User: The target is a Roadblock/LAMTOR2 domain-containing protein from the Asgard group.

Target sequence: MSQKIQDLTEILRGLEQGSDVMGSALVTDKGQLICASLHSDVDERAVAAMGAAMLSIGTRVGKVLNSGEMESIEIDGEDSLVIVRHIGKTILIATAPPDAKVGLIDFEIDKAQEEIENLL

Starting minibinder: MGKIEVPVEVEYQGKPVTVKFTWINADPKKAEKLQKLHKKKLLKLVAILEASPEEGERALKELQ

Predicted structure:
């Protein structure tokens, strides 16, 4: 594992340990997994593909309507909260309990985003 | 520094899911109009992606 990938993975572990985030993954804008800190009951490849597809939709809509740059997607489900954040050429996908405070998670993701951008 | 947030309510596998899309660097004078248009198109695309990722990509090409 390269030092960059180890450093990115440690950022994801910090996000999990410092917040209500249950797990996270960093993927390319084509849905390829870069690194992850996810629990074993989560299909990392399915999460990566879904996150990339959702951001692709938002990016295309923003382009067609000249509505700016796709930044994030928040998925509020009955069983979980999923936050998808566009970071440079990568996508951060974080999962959390359905009753998590989104504002607190956004704050922690903002911190992780800065660290990730410094390594990319 | 325009920010557009569009919440979309969908049904996935019989359960309600709210999906909020956020764009930045949008023209703030157009935010309300763009928010309405984004919601309509996003609802259609999310429904297609629930059924088939391949058909979702085809639908994205139709937005061009």
């Amino acid at each position: 594992m390269s030092q960059k990938i180890q450093d990115l993975t440690e950022i994801l572990r910090g996000l999990e340990q410092g917040s209500d985030v249950m797990g996270s993954a960093l993927v390319t804008d084509k849905g390829q997994l870069i690194c992850a800190s996810l629990h074993s009951d989560v299909d990392e490849r399915a999460v990566a593909a879904m996150g990339a597809a959702m951001l692709s939709i938002g990016t295309r809509v923003g382009k067609v309507l000249n509505s700016g740059e796709m930044e994030s997607i928040e998925i509020d489900g009955e069983d979980s909260l999923v936050i998808v954040r566009h970071i440079g050429k990568t996508i951060l996908i974080a999962t959390a309990p359905p009753d998590a405070k989104v504002g607190l998670i956004d704050f922690e993701i903002d911190k992780a985003q800065e660290e990730i951008e410094n390594l990319l | 520094m325009g920010k557009i947030e569009v919440p979309v309510e969908v049904e996935y596998q019989g359960k309600p899911v709210t999906v909020k899309f956020t764009w930045i660097n949008a023209d703030p004078k157009k935010a309300e109009k763009l928010q309405k248009l984004h919601k309509k198109k996003l609802l259609k695309l999310v429904a297609i992606l629930e059924a088939s990722p391949e058909e979702g990509e085809r639908a994205l090409k139709e937005l061009q």

Expert: All structures and binding effects discussed here are computed, and none is measured.

User: What do Ile24Phe, Lys61Leu and Leu63Tyr do to the binder? Ile24, on strand 2, makes a backbone hydrogen bond with target Glu69 and rests against Glu71. In helix 2, Lys61 grazes target Arg60 and Leu63 has no stable partner.

Expert: The variant is predicted to be deleterious. It yields no reliable bound structure, so the cause is unclear, and the starting design remains the parent sequence.

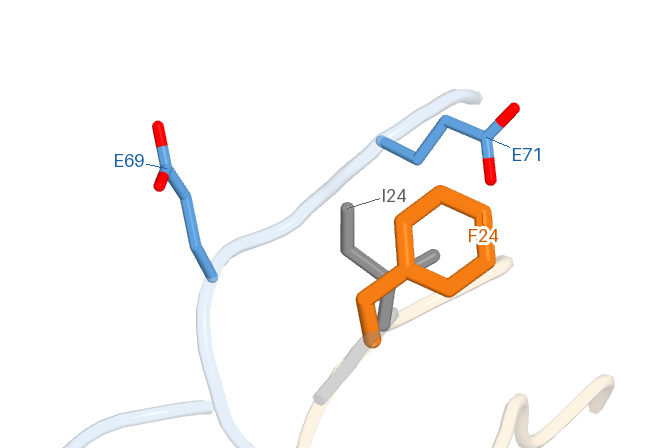
Ile24Phe near target Glu69 and Glu71, with the old side chain gray, the new one orange and target residues blue. Dashes in these pictures mark polar contacts in a single prediction; the text counts only contacts that most of the models share.

User: How about Pro16Asn, Ile24Val and Ala26Leu? Pro16, on strand 2, brushes target Asp76 and Glu78, while loop residue Ala26 lies against target Ser67.

Expert: These are predicted to weaken binding. The binder's placement again becomes uncertain, and no single edit can be blamed.

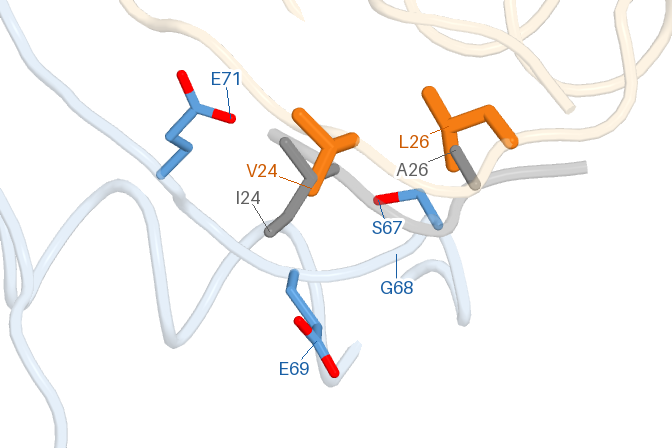
Ile24Val and Ala26Leu with target Ser67, Gly68, Glu69 and Glu71.

User: And Lys3Arg, Lys41Arg and Lys61His? Loop residue Lys3 skims target Glu71, Lys41 in helix 1 leans on target Leu65, and Lys61 grazes target Arg60.

Expert: The combination is predicted to be neutral and is not kept. Arg3 forms a salt bridge with target Glu71, but Arg41 only brushes Leu65, so gain and loss may cancel. His61 stays marginal.

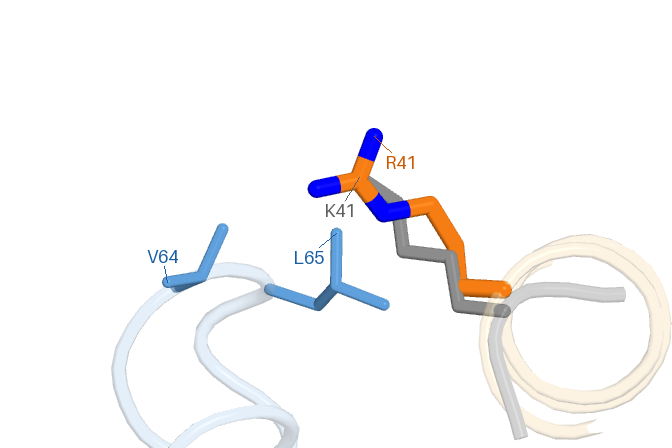
Lys41Arg beside target Val64 and Leu65.

User: What about Phe21Tyr, Leu42Arg and Leu60Tyr? Strand residue Phe21 sits against target Met70 and Ile73. Leu42 in helix 1 has no regular partner, and Leu60 in helix 2 meets target Ile57 and Arg60.

Expert: They are predicted to be harmful, with no dependable model of the complex. Each adds a polar group to a hydrophobic position, which could be costly if buried, though that is only an inference.

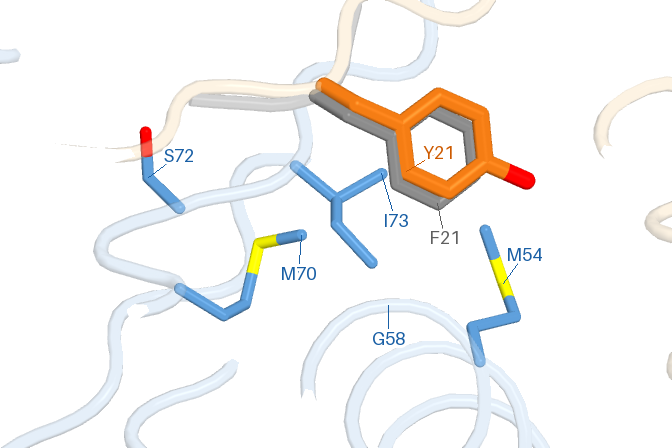
Phe21Tyr among target Met54, Gly58, Met70, Ser72 and Ile73.

User: Suppose Ile24Val comes with Ala26Val and Glu57Gly. Ala26 touches target Ser67, and the binder's Glu57, in helix 2, makes no lasting contact.

Expert: This is predicted to be harmless but no better, so the parent sequence stays. Val24 keeps isoleucine's contacts, Val26 skims target Ser67 and Gly68, and Gly57 remains unengaged. Target Ser67 trades a hydrogen bond with binder His38 for one with the backbone of binder Asp27. Valine at 24 seems tolerable, casting suspicion on its earlier companions.

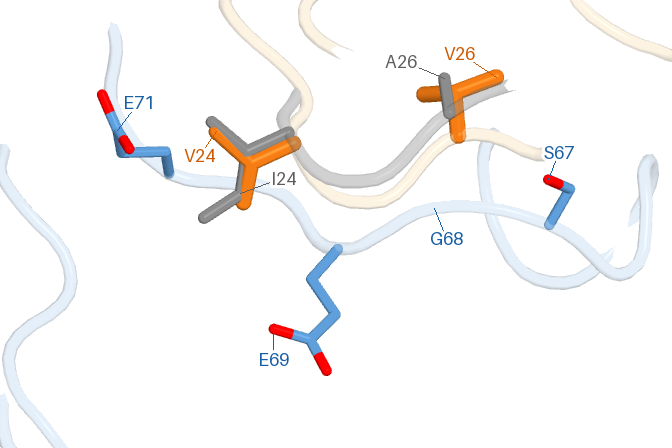
Ile24Val and Ala26Val with target Ser67, Gly68, Glu69 and Glu71.

User: What happens with Lys20Asp, Lys41Leu and Gln64Tyr? Strand residue Lys20 holds target Glu74 through backbone pairing, packing and a salt bridge. Lys41 touches target Leu65, and terminal Gln64 brushes target Arg60.

Expert: Binding is predicted to weaken, and no trustworthy arrangement emerges. Asp20 would put a negative charge beside acidic target Glu74 and Asp76, a plausible cause that this variant does not isolate.

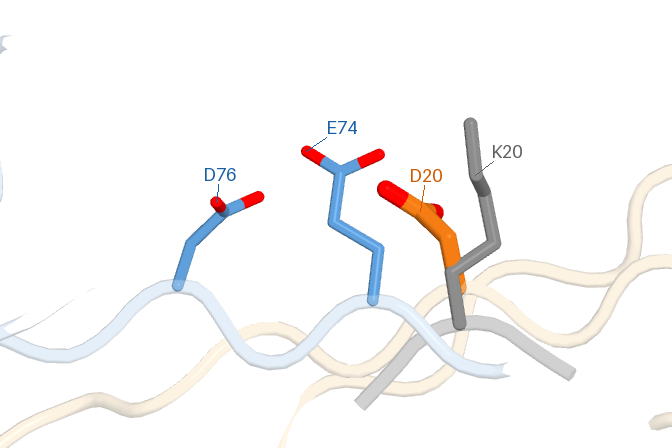
Lys20Asp beside target Glu74 and Asp76.

User: And Lys3Met, Ile24Val and Leu42Thr? Lys3 grazes target Glu71, Ile24 meets target Glu69 and Glu71, and Leu42 has no steady partner.

Expert: The variant is predicted to be neutral and is set aside. Val24 again preserves the contacts, Met3 and Thr42 have no stable ones, and binder Leu60 reaches target Val61. Little changes at the interface, which probably explains the result.

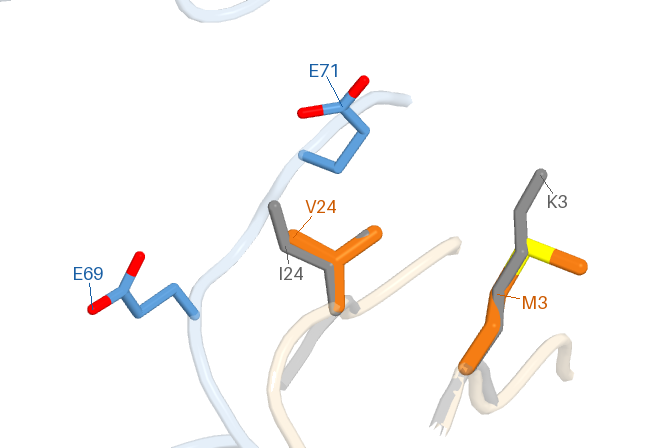
Ile24Val and Lys3Met with target Glu69 and Glu71.

User: What of Thr18Tyr, Trp23Tyr and Lys41Leu? On strand 2, Thr18 pairs with the backbone of target Asp76. Trp23 hydrogen-bonds to the backbone of target Gly58 and also contacts Val61, Gly62, Gly68, Glu69 and Met70. Lys41 rests on target Leu65.

Expert: Together they are predicted to strengthen binding, and this becomes the parent sequence. Tyr18 keeps the pairing. Tyr23 keeps the hydrogen bond and nestles against target Gly58, Glu69 and Met70, while Leu41 brushes Ile57 and Val61. Binder Leu37 gains target Val61 and binder Lys30 bonds to the backbone of target Leu65, although binder His38 loses its bond to target Ser67. The smaller ring and uncharged leucine may let helix 1 settle better, but the credit is shared.

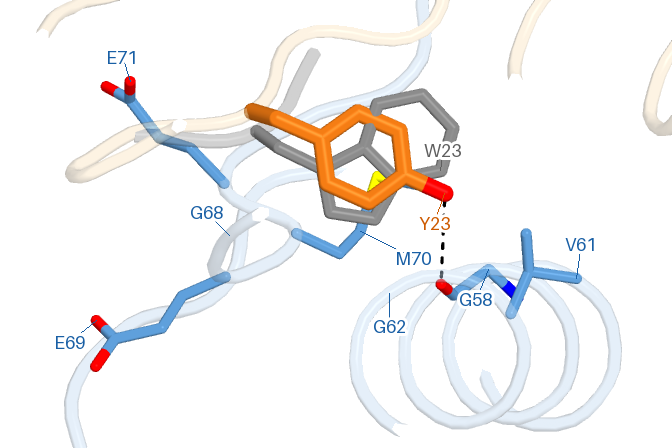
Trp23Tyr among target Gly58, Val61, Gly62, Gly68, Glu69, Met70 and Glu71.

User: What does Ile24Tyr do alone? Ile24 now lies against both target Glu69 and Glu71, besides pairing with the Glu69 backbone.

Expert: It is predicted to be deleterious and is dropped. Tyr24 retains the backbone bond and the contact with target Glu71, but not the packing against Glu69. That small change explains little. A bulky ring may suit this spot poorly, as the variant containing Phe24 also suggests.

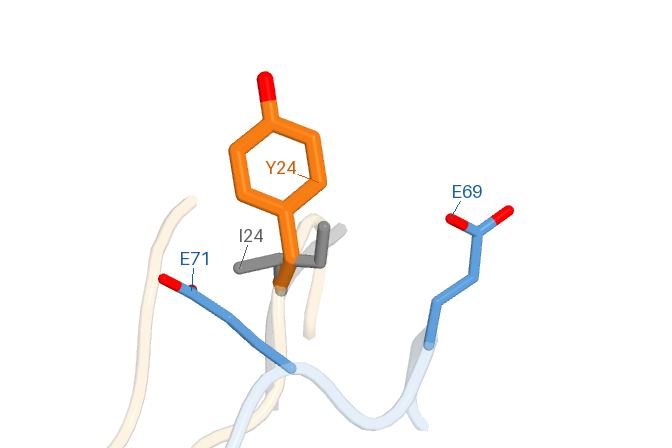
Ile24Tyr beside target Glu69 and Glu71.

User: How do Asn25Ile, Lys61Arg and Glu62Arg fare? Loop residue Asn25 hydrogen-bonds to target Glu69. In helix 2, Lys61 now touches target Ala49, and Glu62 has no consistent partner.

Expert: They are predicted to be harmful, leaving the parent sequence unchanged. Ile25 loses the bond and merely skims target Ser67 and Gly68. Arg61 still meets target Ala49, Arg62 finds no partner, and salt bridges shift elsewhere. The missing bond may matter, as may extra positive charge near target Arg45.

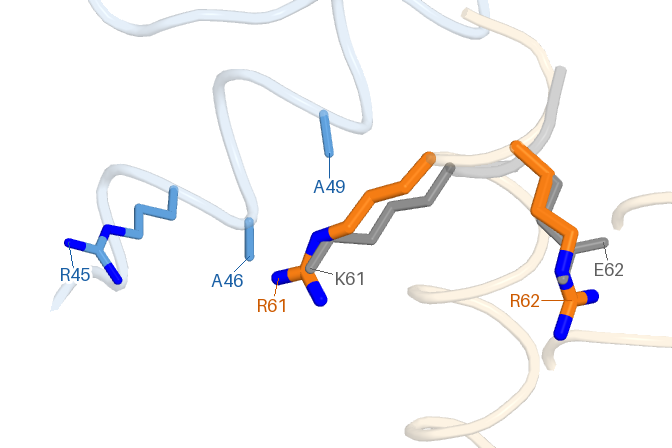
Lys61Arg and Glu62Arg with target Arg45, Ala46 and Ala49.

User: And Val19His, Asn25Gly and Asp27His? Strand residue Val19 contacts target Ile75, Asn25 bonds to target Glu69, and loop residue Asp27 grazes target Ser67.

Expert: This set is predicted to weaken binding and is not adopted. His19 still touches target Ile75, Gly25 only brushes Ser67 and Gly68, and His27 disengages. Losing the Asn25 bond is again a suspect, along with placing polar histidine against a hydrophobic side chain.

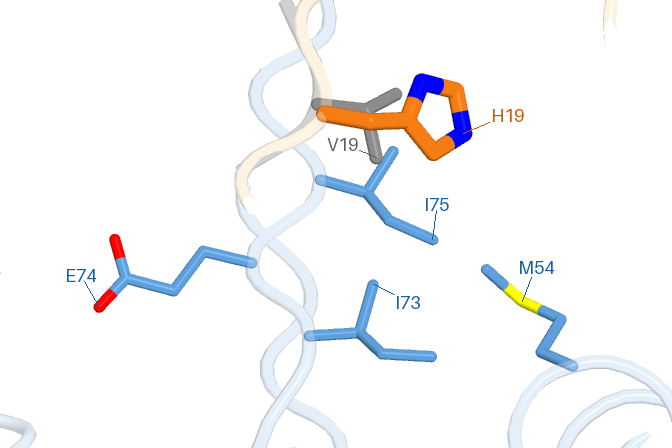
Val19His near target Met54, Ile73, Glu74 and Ile75.

User: What about Tyr23Trp, Ile24Met and Gln64Lys? Tyr23 bonds to target Gly58, and Ile24 meets target Glu69 and Glu71. Gln64 now hydrogen-bonds to the backbone of target Ala49 and touches Ala52 and Ala53.

Expert: The edits are predicted to be deleterious, so none is kept. Trp23 spreads over more of the target but this time lacks the Gly58 bond. Met24 gives up packing against target Glu69, and Lys64 just grazes target Arg60. The lost hydrogen bonds may outweigh the broader contact.

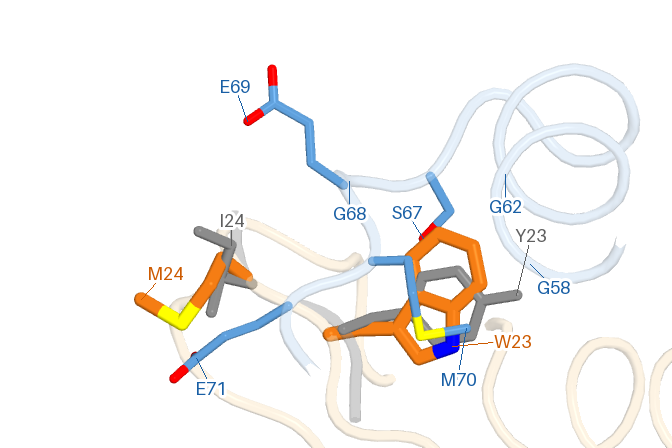
Tyr23Trp and Ile24Met with target Gly58, Gly62, Ser67, Gly68, Glu69, Met70 and Glu71.

User: What is the effect of Leu37Asp? Leu37, in helix 1, presses against target Val61.

Expert: On its own, it is predicted to be harmful and is discarded. Asp37 leaves target Val61 and hardly reaches Val64. A short, charged side chain probably cannot cover this hydrophobic face, and it would be costly to strip of water.

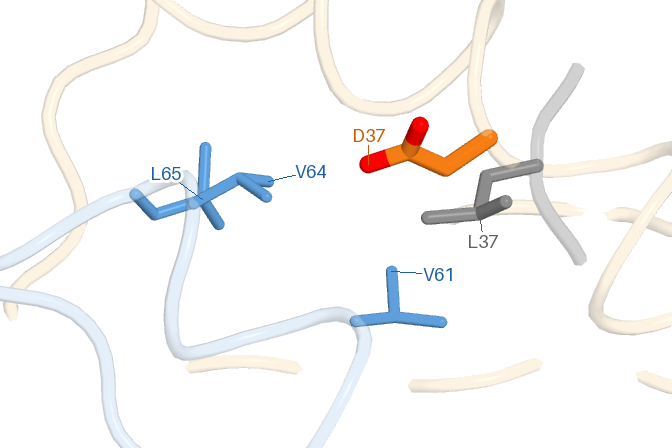
Leu37Asp facing target Val61, Val64 and Leu65.

User: How about Ile24Leu, Leu34Phe and Leu63Phe? Ile24 touches target Glu69 and Glu71, Leu34 in helix 1 touches target Leu65 and Ser67, and Leu63 now meets target Ile57.

Expert: These are predicted to be beneficial and join the parent sequence. Phe34 keeps leucine's partners and adds target Val61. Phe63 stays on target Ile57 and gains a backbone hydrogen bond to Arg60. Binder Phe21 and Tyr23 also extend their contacts. The new rings may cover the target helix more fully, though neither is tested alone. Like Tyr24, Leu24 keeps the backbone bond but loses packing against target Glu69, so that packing seems dispensable.

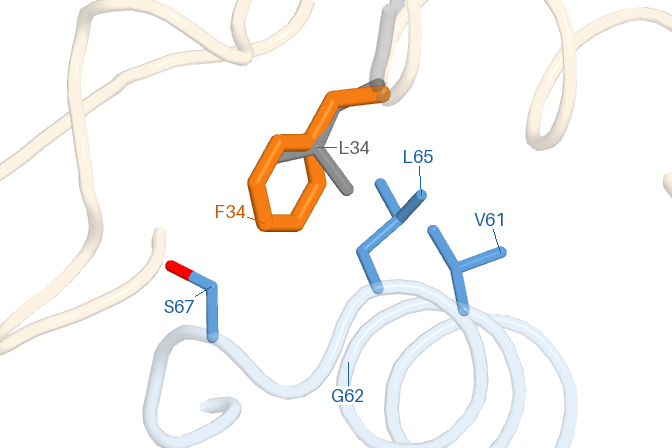
Leu34Phe with target Val61, Gly62, Leu65 and Ser67.

User: And His38Leu? His38, in helix 1, now rests against target Val61.

Expert: This edit is predicted to be helpful and is carried forward. Leu38 touches the same residue and a few contacts elsewhere disappear, so contacts alone do not explain the gain. Histidine no longer has its hydrogen bond to target Ser67, and a nonpolar side chain likely suits Val61 better.

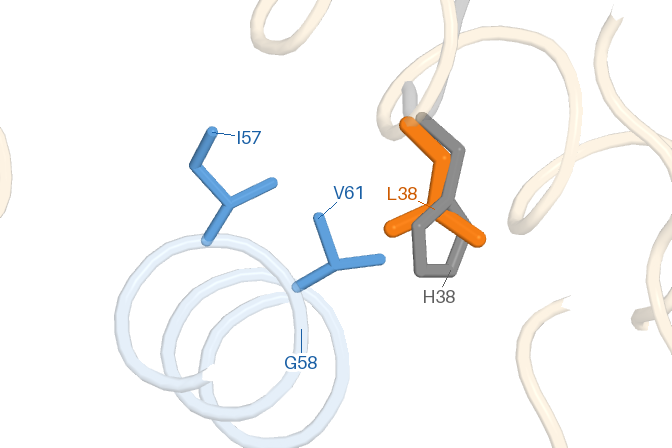
His38Leu near target Ile57, Gly58 and Val61.

User: What does Gln13Phe do? Gln13 lies in a loop with no lasting target contact.

Expert: It is predicted to be neutral and is not retained. Phe13 finds no partner either, presumably being too far away. Elsewhere, binder Leu38 gains target Ile57, while binder Lys15 loses a salt bridge to target Asp79.

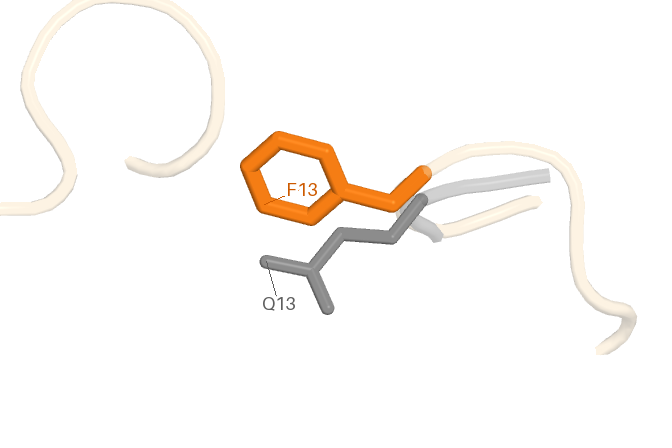
Gln13Phe, with no target residue close enough to draw.

User: And Tyr18Thr, Lys33Glu and Gly56Phe? Tyr18 pairs with target Asp76, Lys33 in helix 1 touches target Leu65, and Gly56 in helix 2 skims target Ala49.

Expert: The variant is predicted to be harmless, without improving on the parent sequence. Thr18 and Glu33 keep the old contacts, suggesting that tyrosine is not essential at 18. Phe56 reaches target Ala46, Ala49 and Met50, but that brings no net predicted gain.

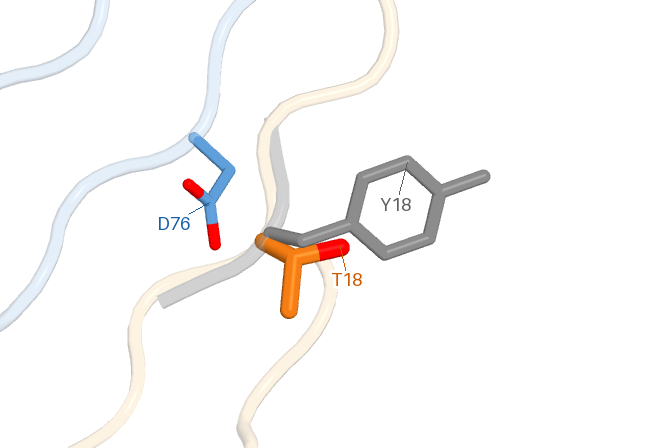
Tyr18Thr beside target Asp76.

User: Which design is best overall?

Expert: It carries Thr18Tyr, Trp23Tyr, Ile24Leu, Leu34Phe, His38Leu, Lys41Leu and Leu63Phe. It is predicted to bind far better than the start, with a confidently modelled interface.

Final sequence: MGKIEVPVEVEYQGKPVYVKFTYLNADPKKAEKFQKLLKKLLLKLVAILEASPEEGERALKEFQ

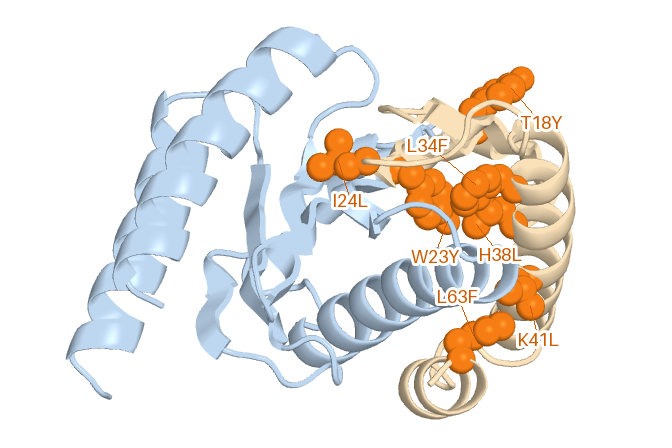
The whole final complex, with the target pale blue, the binder pale orange and side chains that differ from the start as orange spheres.

User: What does this target want from a binder?

Expert: The predictions favor a strand whose backbone pairs with the target's stretch from Glu69 to Asp76, through binder positions 18, 20, 22 and 24. Along it, they favor hydrophobic Val19 against target Ile75, Phe21 against target Met70 and Ile73, and Tyr23 bonding to target Gly58. Position 24 appears to suit a branched aliphatic residue. Binder Lys15 and Lys20 complement target Glu78, Asp79 and Glu74, and Asn25 seems worth keeping.

They also favor hydrophobic cover for the target helix bearing Met54, Ile57, Val61 and Leu65, supplied by binder Phe34, Leu37, Leu38, Leu41, Leu42, Leu45 and Phe63. Single edits support leucine at 37 and 38, whereas the evidence for the other positions comes from combined edits or modelled contacts.

The clearest things to avoid are aspartate at 37 and tyrosine at 24. More tentatively, the predictions discourage an acid at 20 and polar replacements at 19 or 21, and they show no reward for adding rings at 13 or 56.